The target is ribonuclease P protein component 1, from Archaea, or possibly one domain of it.

Target sequence: MREENLVYFSELIGHGISIRKSTNPTMNGKYGTVVDETKKTIIINDGKKNLVIPKENCNFEINYGEKRLEISGRVIAFRPEDRLKEHRKIERMIRKGGN

Starting binder sequence: QLKFRKVKVENELNPKKGELDLKIKVEGRKEQKVKIPVPALSKMSKRERERFVKRVENQVRVAIFLHENGFKVDKVRLTNPKHGQEVEFPIKLQ

Here is the predicted structure of the unmutated complex.
Amino acid sequence: MREENLVYFSELIGHGISIRKSTNPTMNGKYGTVVDETKKTIIINDGKKNLVIPKENCNFEINYGEKRLEISGRVIAFRPEDRLKEHRKIERMIRKGGN
Amino acid sequence: QLKFRKVKVENELNPKKGELDLKIKVEGRKEQKVKIPVPALSKMSKRERERFVKRVENQVRVAIFLHENGFKVDKVRLTNPKHGQEVEFPIKLQ
């Protein structure tokens, strides 16, 4: 597994994130700090308000350490604690390009 | 192939001291104890404390998972955005 894919197993809270691509184009380019996460959503604060962002149908760019990484929202559509339990499924989804 | 070890984590909250104490037992390794400063504990509700502890425990499990799979991990870090607090502590994983 590539080092850059380890972010899929970490929690997202506290990280800067932006929406790179979404099936809802009004979401593209939105960014903020992750303040909460559910199975199906990420809650970000953009400096003014909290925005609820669906995980499915979005790709994100995330600040992870000193790196900026692209992640698939479909691959992270688990509760954070469930992502580690589902590590084999997540690894398989990563190898298939995050579908 | 990803390696996965059983991890047991026990916790004790000390809100008056602003401390979270962990006992971390990784399968096949010696137990370690960690005292974590969390000054914001006194400002958290009971539910906020429970959720925060779950996040800490999960991040401990993630750190162990990464280390078992060959990545350099010597600390756990997480942020509590509501209370403006960052928590960071070392973890022994050799």

All the structures and effects described here come from a structural model, so they are plausible predictions that no experiment has checked.

We begin with Leu2Thr, in a binder loop where the leucine rests against the target's Met1, His87 and Glu91. This mutation seems inconsequential for predicted binding, and the starting sequence remains the working design. Threonine keeps His87 and Glu91, lets go of Met1 and adds a hydrogen bond to Glu91, while the binder's Phe71 picks up Met1. The polar contact may offset the smaller hydrophobic surface.

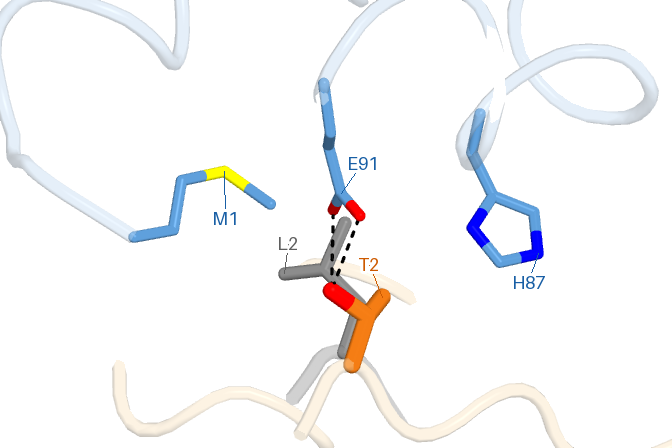
Leu2Thr beside the target's Met1, His87 and Glu91, with the old side chain in gray, the new one in orange and target residues in blue. These views use one predicted model apiece and draw its polar contacts as dashes; the text goes by what most predictions agree on, which may be fewer bonds.

Leu2Lys + Thr79Phe changes the same leucine along with a strand threonine that lies against the target's Gly14. This variant's engagement with the target likely remains steady, and it is not kept. Lys2 finds no lasting partner, and Phe79 simply takes over Gly14. The binder's Phe71 again reaches Met1, while its Phe4 loses His87 and its Gln59 stops packing against Glu11. Since the leucine's contacts can all go without evident cost, they are probably not essential.

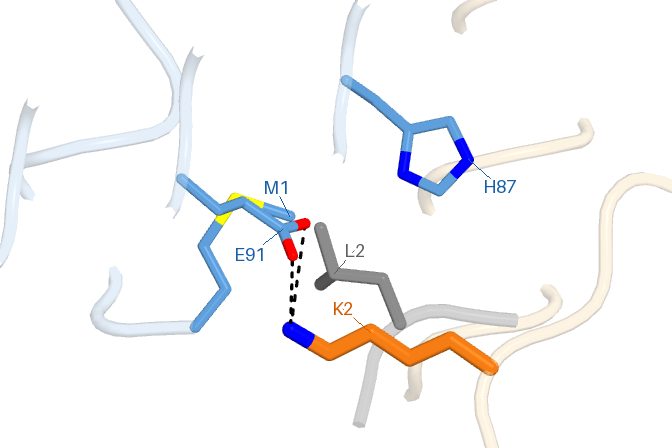
The Leu2Lys mutation, with the target's Met1, His87 and Glu91.

Leu2Asn puts a small amide in place of the leucine that touches the target's Met1, His87 and Glu91. Predicted affinity is flat, so the leucine stays. Asparagine lies against His87 and hydrogen-bonds to Glu91, much as threonine does. Along the binder's helix, Gln59, Phe65 and Leu66 lose their packing with the target's Glu11, Phe9 and Leu6 respectively, a reminder that individual contacts can come and go without changing the outcome.

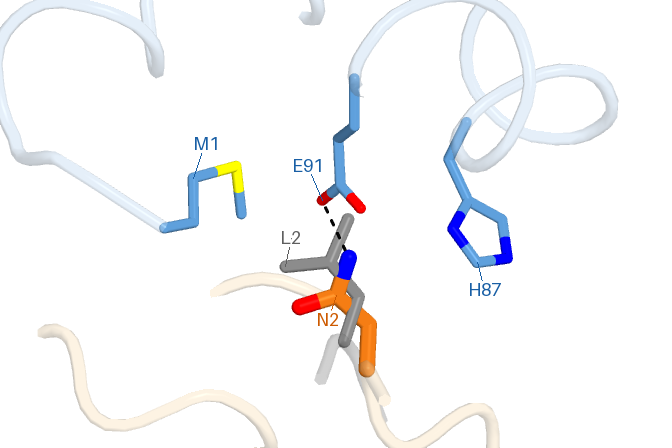
Leu2Asn near the target's Met1, His87 and Glu91.

Thr79Ala trims the binder side chain that sits on the target's Gly14. Introduced alone, it is predicted to be a neutral change for binding and is set aside. Alanine touches neighboring Ile13 instead, and the binder's Phe71 gains Met1. With threonine, phenylalanine and alanine all accommodated, size appears to matter little here.

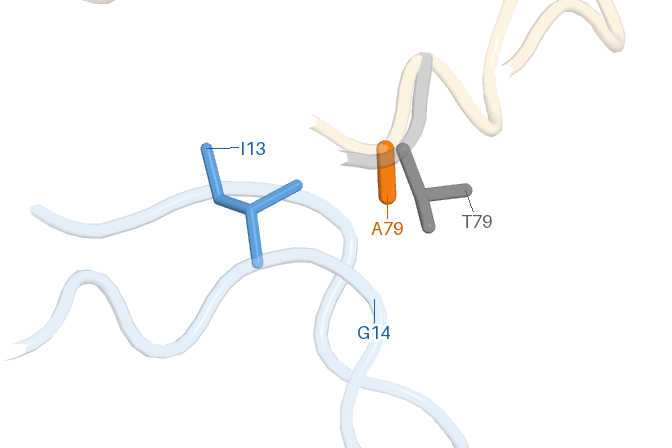
Thr79Ala with the target's Ile13 and Gly14.

Next the binder is changed by Leu2Met + Phe65Arg. Besides the loop leucine, this replaces a helix phenylalanine that nestles among the target's Phe9, Leu84 and His87. What follows in the model is impaired binding, and the pair is dropped. Met2 touches Leu84 and His87, Arg65 retains only Leu84, and the binder's Phe71 adds Met1. The two mutations are not separated, but given the tolerance at position 2, I suspect the exchange of an aromatic ring for a charge in a largely nonpolar site.

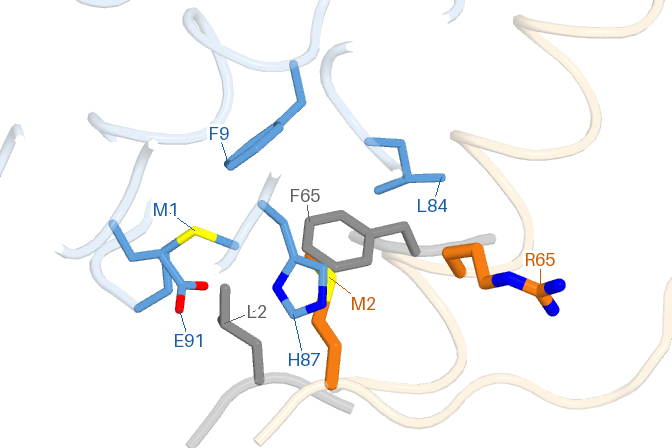
Leu2Met + Phe65Arg among the target's Met1, Phe9, Leu84, His87 and Glu91.

Arg55Gly + Asn58Asp alters two residues of the binder's helix. Arg55 forms a salt bridge with the target's Glu11 and leans on Ile13, while Asn58 lies against Glu81. Under these mutations the interface is expected to become much weaker, and the working design stands. The model cannot place this binder reliably, so there are no new contacts to read. Glycine removes the salt bridge and tends to loosen a helix, and aspartate would bring negative charge up to Glu81. Either or both could be responsible.

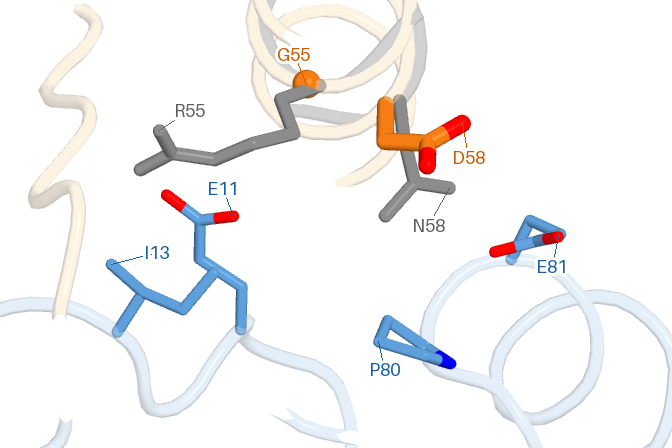
Arg55Gly + Asn58Asp laid onto the earlier design's pose, with the target's Glu11, Ile13, Pro80 and Glu81.

In Gln59Arg + Pro81Asp, the original helix glutamine packs against the target's Glu11 and hydrogen-bonds to its backbone, and the loop proline covers the target's Ile13 and Val35. The pair seems highly unfavorable to predicted binding and is discarded. Again no trustworthy arrangement of the complex emerges. Arginine may be unable to reproduce the backbone hydrogen bond, and aspartate is a poor chemical match for two hydrophobic side chains, but we cannot apportion the loss.

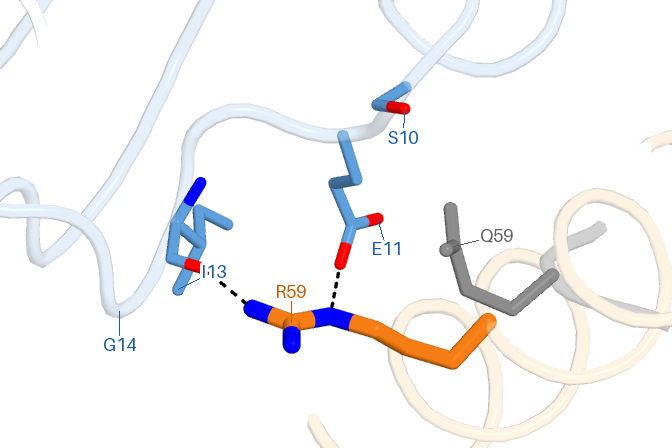
The Gln59Arg mutation, with the target's Ser10, Glu11, Ile13 and Gly14.

Leu66Gln replaces a helix leucine of the binder that touches the target's Leu6. This variant's engagement with the target likely intensifies, and it becomes the working design. Glutamine still packs against Leu6, and the binder's Phe71 gains Met1, though that contact also appears in variants that bring no benefit. The contacts therefore do not explain the gain. Perhaps the site is partly exposed and suits a side chain with a nonpolar stem and a polar tip.

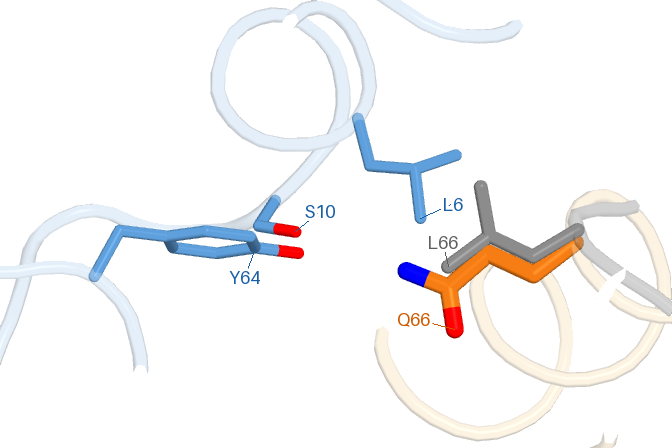
Leu66Gln with the target's Leu6, Ser10 and Tyr64.

On this background, Gln59Lys changes only the glutamine that packs against the target's Glu11 and bonds to its backbone. Predicted affinity goes down, so Gln59 stays. Lysine keeps the packing and forms a salt bridge with Glu11, and the binder's Arg51 gains a hydrogen bond to the backbone of the target's Glu37. The backbone bond to Glu11, however, is gone. That well-placed bond seems worth more than another charge pair with a glutamate already served by the binder's Arg55, which also fits the variant carrying Arg59.

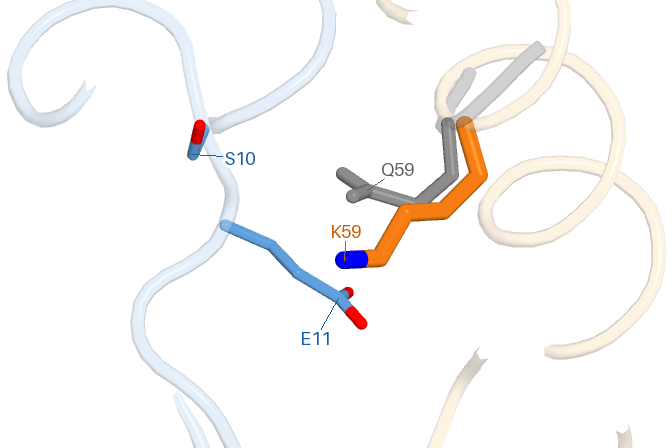
Gln59Lys beside the target's Ser10 and Glu11.

Phe65Lys returns to the binder ring set among the target's Phe9, Leu84 and His87. Introduced into the working design, it is predicted to be a severe setback for binding and is not adopted. Like arginine, lysine holds on to Leu84 alone. This time the mutation is isolated, so position 65 clearly matters in the model. A flexible, charged chain presumably cannot replace a broad, flat surface that meets both target rings.

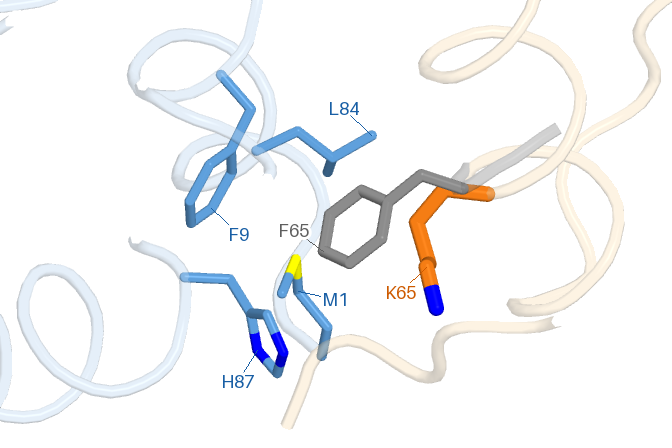
Phe65Lys with the target's Met1, Phe9, Leu84 and His87.

The binder is now changed by Phe4Leu + Gly18Asn. Phe4 sits in a loop against the target's Leu84 and His87, whereas Gly18 is in a strand with no persistent target contact. The predicted result is enhanced binding, and both mutations join Gln66 in the working design. Leu4 touches the same residues as the phenylalanine, and Asn18 stays clear of the target. Leucine might fit more comfortably, or asparagine might steady the binder's fold, but the contacts give no way to decide.

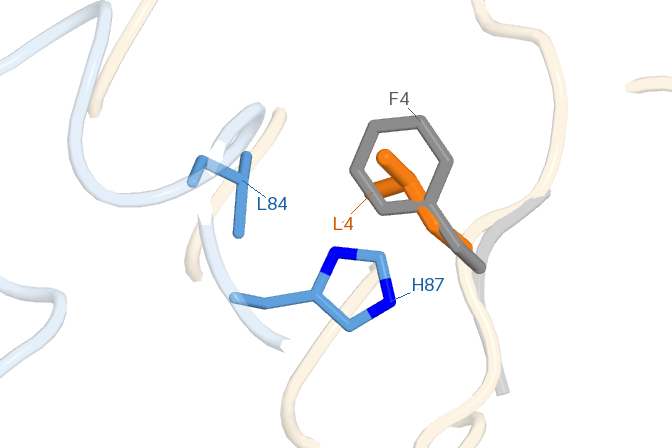
The Phe4Leu mutation, against the target's Leu84 and His87.

Lys6Pro + Phe65Ile combines a mutation at a binder strand position that has no regular target partner with another replacement of the ring between the target's Phe9, Leu84 and His87. Under this pair the modelled interface becomes weaker, and the working design is unchanged. Pro6 makes no steady contact, and Ile65 keeps only Leu84. The binder's Arg61 moves onto Leu84 as its Leu4 leaves, its Asn58 loses Glu81, and its Leu2 trades packing with Glu91 for a backbone hydrogen bond. Proline may disturb the strand, but isoleucine loses the same partners as arginine and lysine, suggesting that hydrophobicity alone is insufficient at position 65.

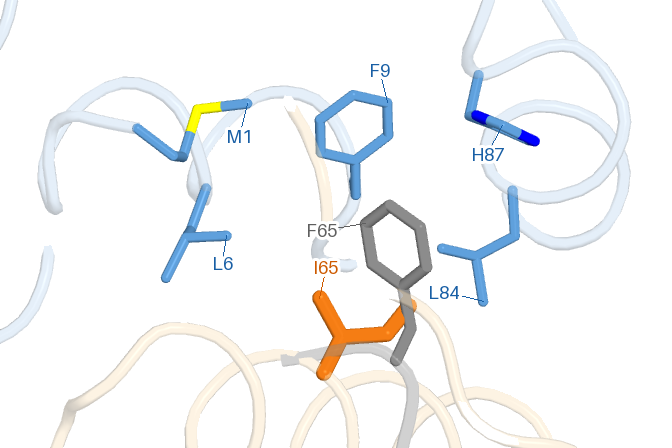
The Phe65Ile mutation, with the target's Met1, Leu6, Phe9, Leu84 and His87.

Phe71Ile + Leu78Phe + Pro81Phe involves binder residues at well-separated parts of the interface. Phe71 touches the target's Met1, Glu3 and Leu6, Leu78 only grazes Glu11, and Pro81 covers Ile13 and Val35. The combination seems strongly unfavorable to predicted binding and is left behind. Ile71 loses Met1, Phe78 remains marginal, and Phe81 spreads onto Gly14 and Thr33 as well as the proline's partners. The binder's Gln66 gains a hydrogen bond to Ser10, but its Phe65 loses His87 and its Thr79 loses Gly14. The bulky ring at 81 may shift the binder, or the loop may need proline's rigidity, although neither of the other mutations can be excluded.

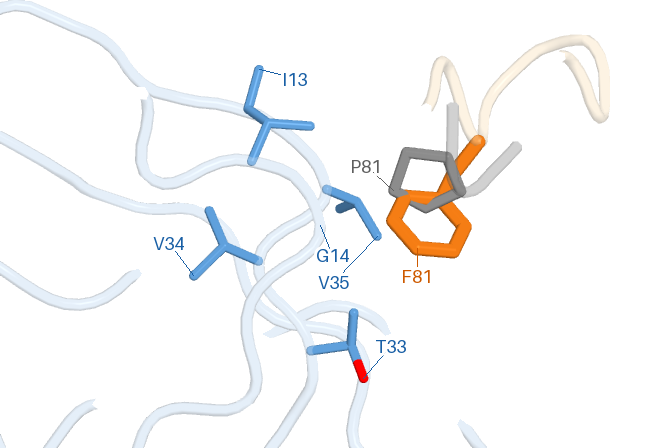
The Pro81Phe mutation, with the target's Ile13, Gly14, Thr33, Val34 and Val35.

Leu78Ile + Thr79Glu changes adjacent strand residues of the binder, one brushing the target's Glu11 and the other lying on Gly14. This variant's engagement with the target likely fades, and it is not carried forward. The contacts are the same as before and offer no explanation. Since position 79 accepts both small and large uncharged residues, a negative charge near the target's Glu11 is one candidate, and altered packing inside the binder from Ile78 is another.

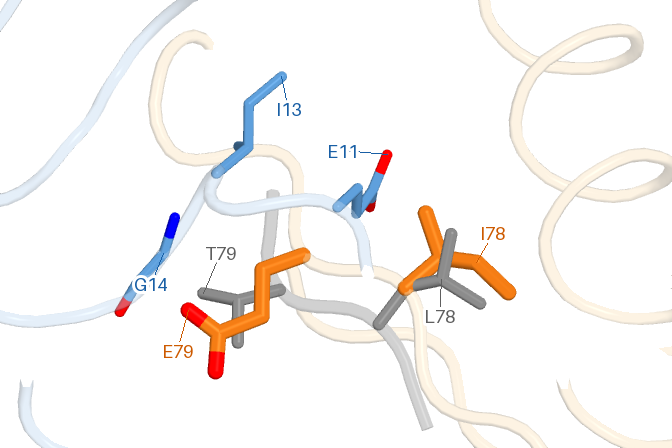
Leu78Ile + Thr79Glu near the target's Glu11, Ile13 and Gly14.

Gln66His + His83Tyr replaces the glutamine on the target's Leu6 and a binder loop histidine with no stable target contact. Predicted affinity stays about level, and neither mutation is retained. His66 still packs against Leu6, and Tyr83 does not engage the target. Histidine also combines a packing surface with polar atoms, consistent with position 66 favoring that mixed character.

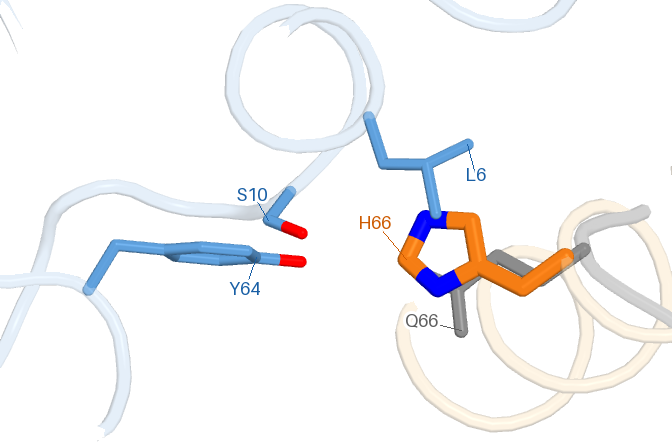
The Gln66His mutation, with the target's Leu6, Ser10 and Tyr64.

In Gln1His + Phe71Lys + Asn80Ile, the binder's original Gln1 skims the target's Arg88, Phe71 rests on Met1, Glu3 and Leu6, and Asn80 has no consistent target contact. Introduced together, these mutations are a predicted improvement for binding, and all three enter the working design. His1 only brushes Glu91 and Arg95, and Ile80 stays off the interface. Lys71 gives up Met1 and Leu6 but lies along Glu3 and hydrogen-bonds to the target's Tyr64. The binder's Asn69 now packs against Leu6, its Gln66 bonds to that residue's backbone, and its Leu2 gains a backbone hydrogen bond to Glu91. A lysine suits the acidic Glu3 and may let its neighbors settle closer, but no variant isolates its contribution.

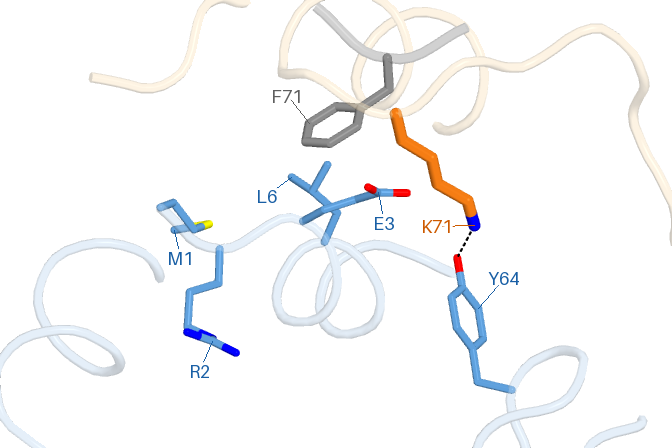
The Phe71Lys mutation, with the target's Met1, Arg2, Glu3, Leu6 and Tyr64.

That variant is the best overall, carrying Gln1His + Phe4Leu + Gly18Asn + Leu66Gln + Phe71Lys + Asn80Ile. Its interface is modelled with confidence, and its predicted binding is far better than that of the starting design.

Final binder sequence: HLKLRKVKVENELNPKKNELDLKIKVEGRKEQKVKIPVPALSKMSKRERERFVKRVENQVRVAIFQHENGKKVDKVRLTIPKHGQEVEFPIKLQ

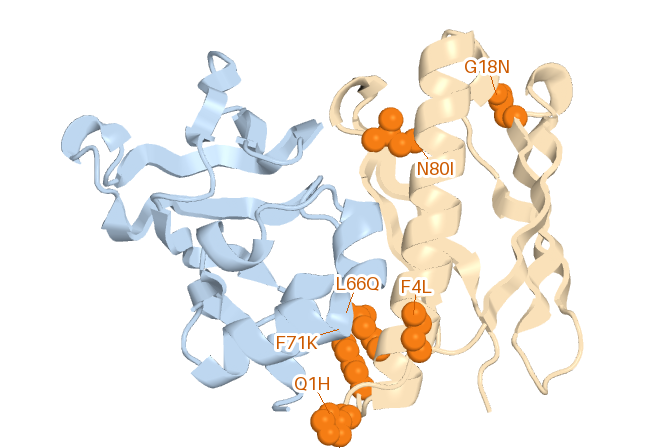
The whole final complex, with the target in pale blue, the binder in pale orange and the side chains that differ from the start as orange spheres.

For this target, the predictions favor a binder helix that sets an aromatic ring, Phe65, among the target's Phe9, Leu84 and His87, with nonpolar support from the binder's Val62 and Leu4. They favor a neutral amide at binder position 59, hydrogen-bonding to the backbone of the target's Glu11 and, in the final design, to Ser10. The binder's Arg51 and Arg55 answer the target's Asp36 and Glu11, its Asn58 meets Glu81, and its Pro81 covers Ile13 and Val35, although none of these four is tested alone. Near the target's Glu3, Leu6 and Tyr64, the preference seems to be for side chains that both pack and hydrogen-bond, such as Gln66 and Lys71. Binder positions 2 and 79 leave room for variation.

The predictions argue most directly against losing the ring at binder position 65 or trading Gln59's backbone bond for a positive charge. More tentatively, because these mutations come only in combinations, they advise against removing Arg55, putting an acid at position 58, 79 or 81, or replacing Pro81 with a bulky ring.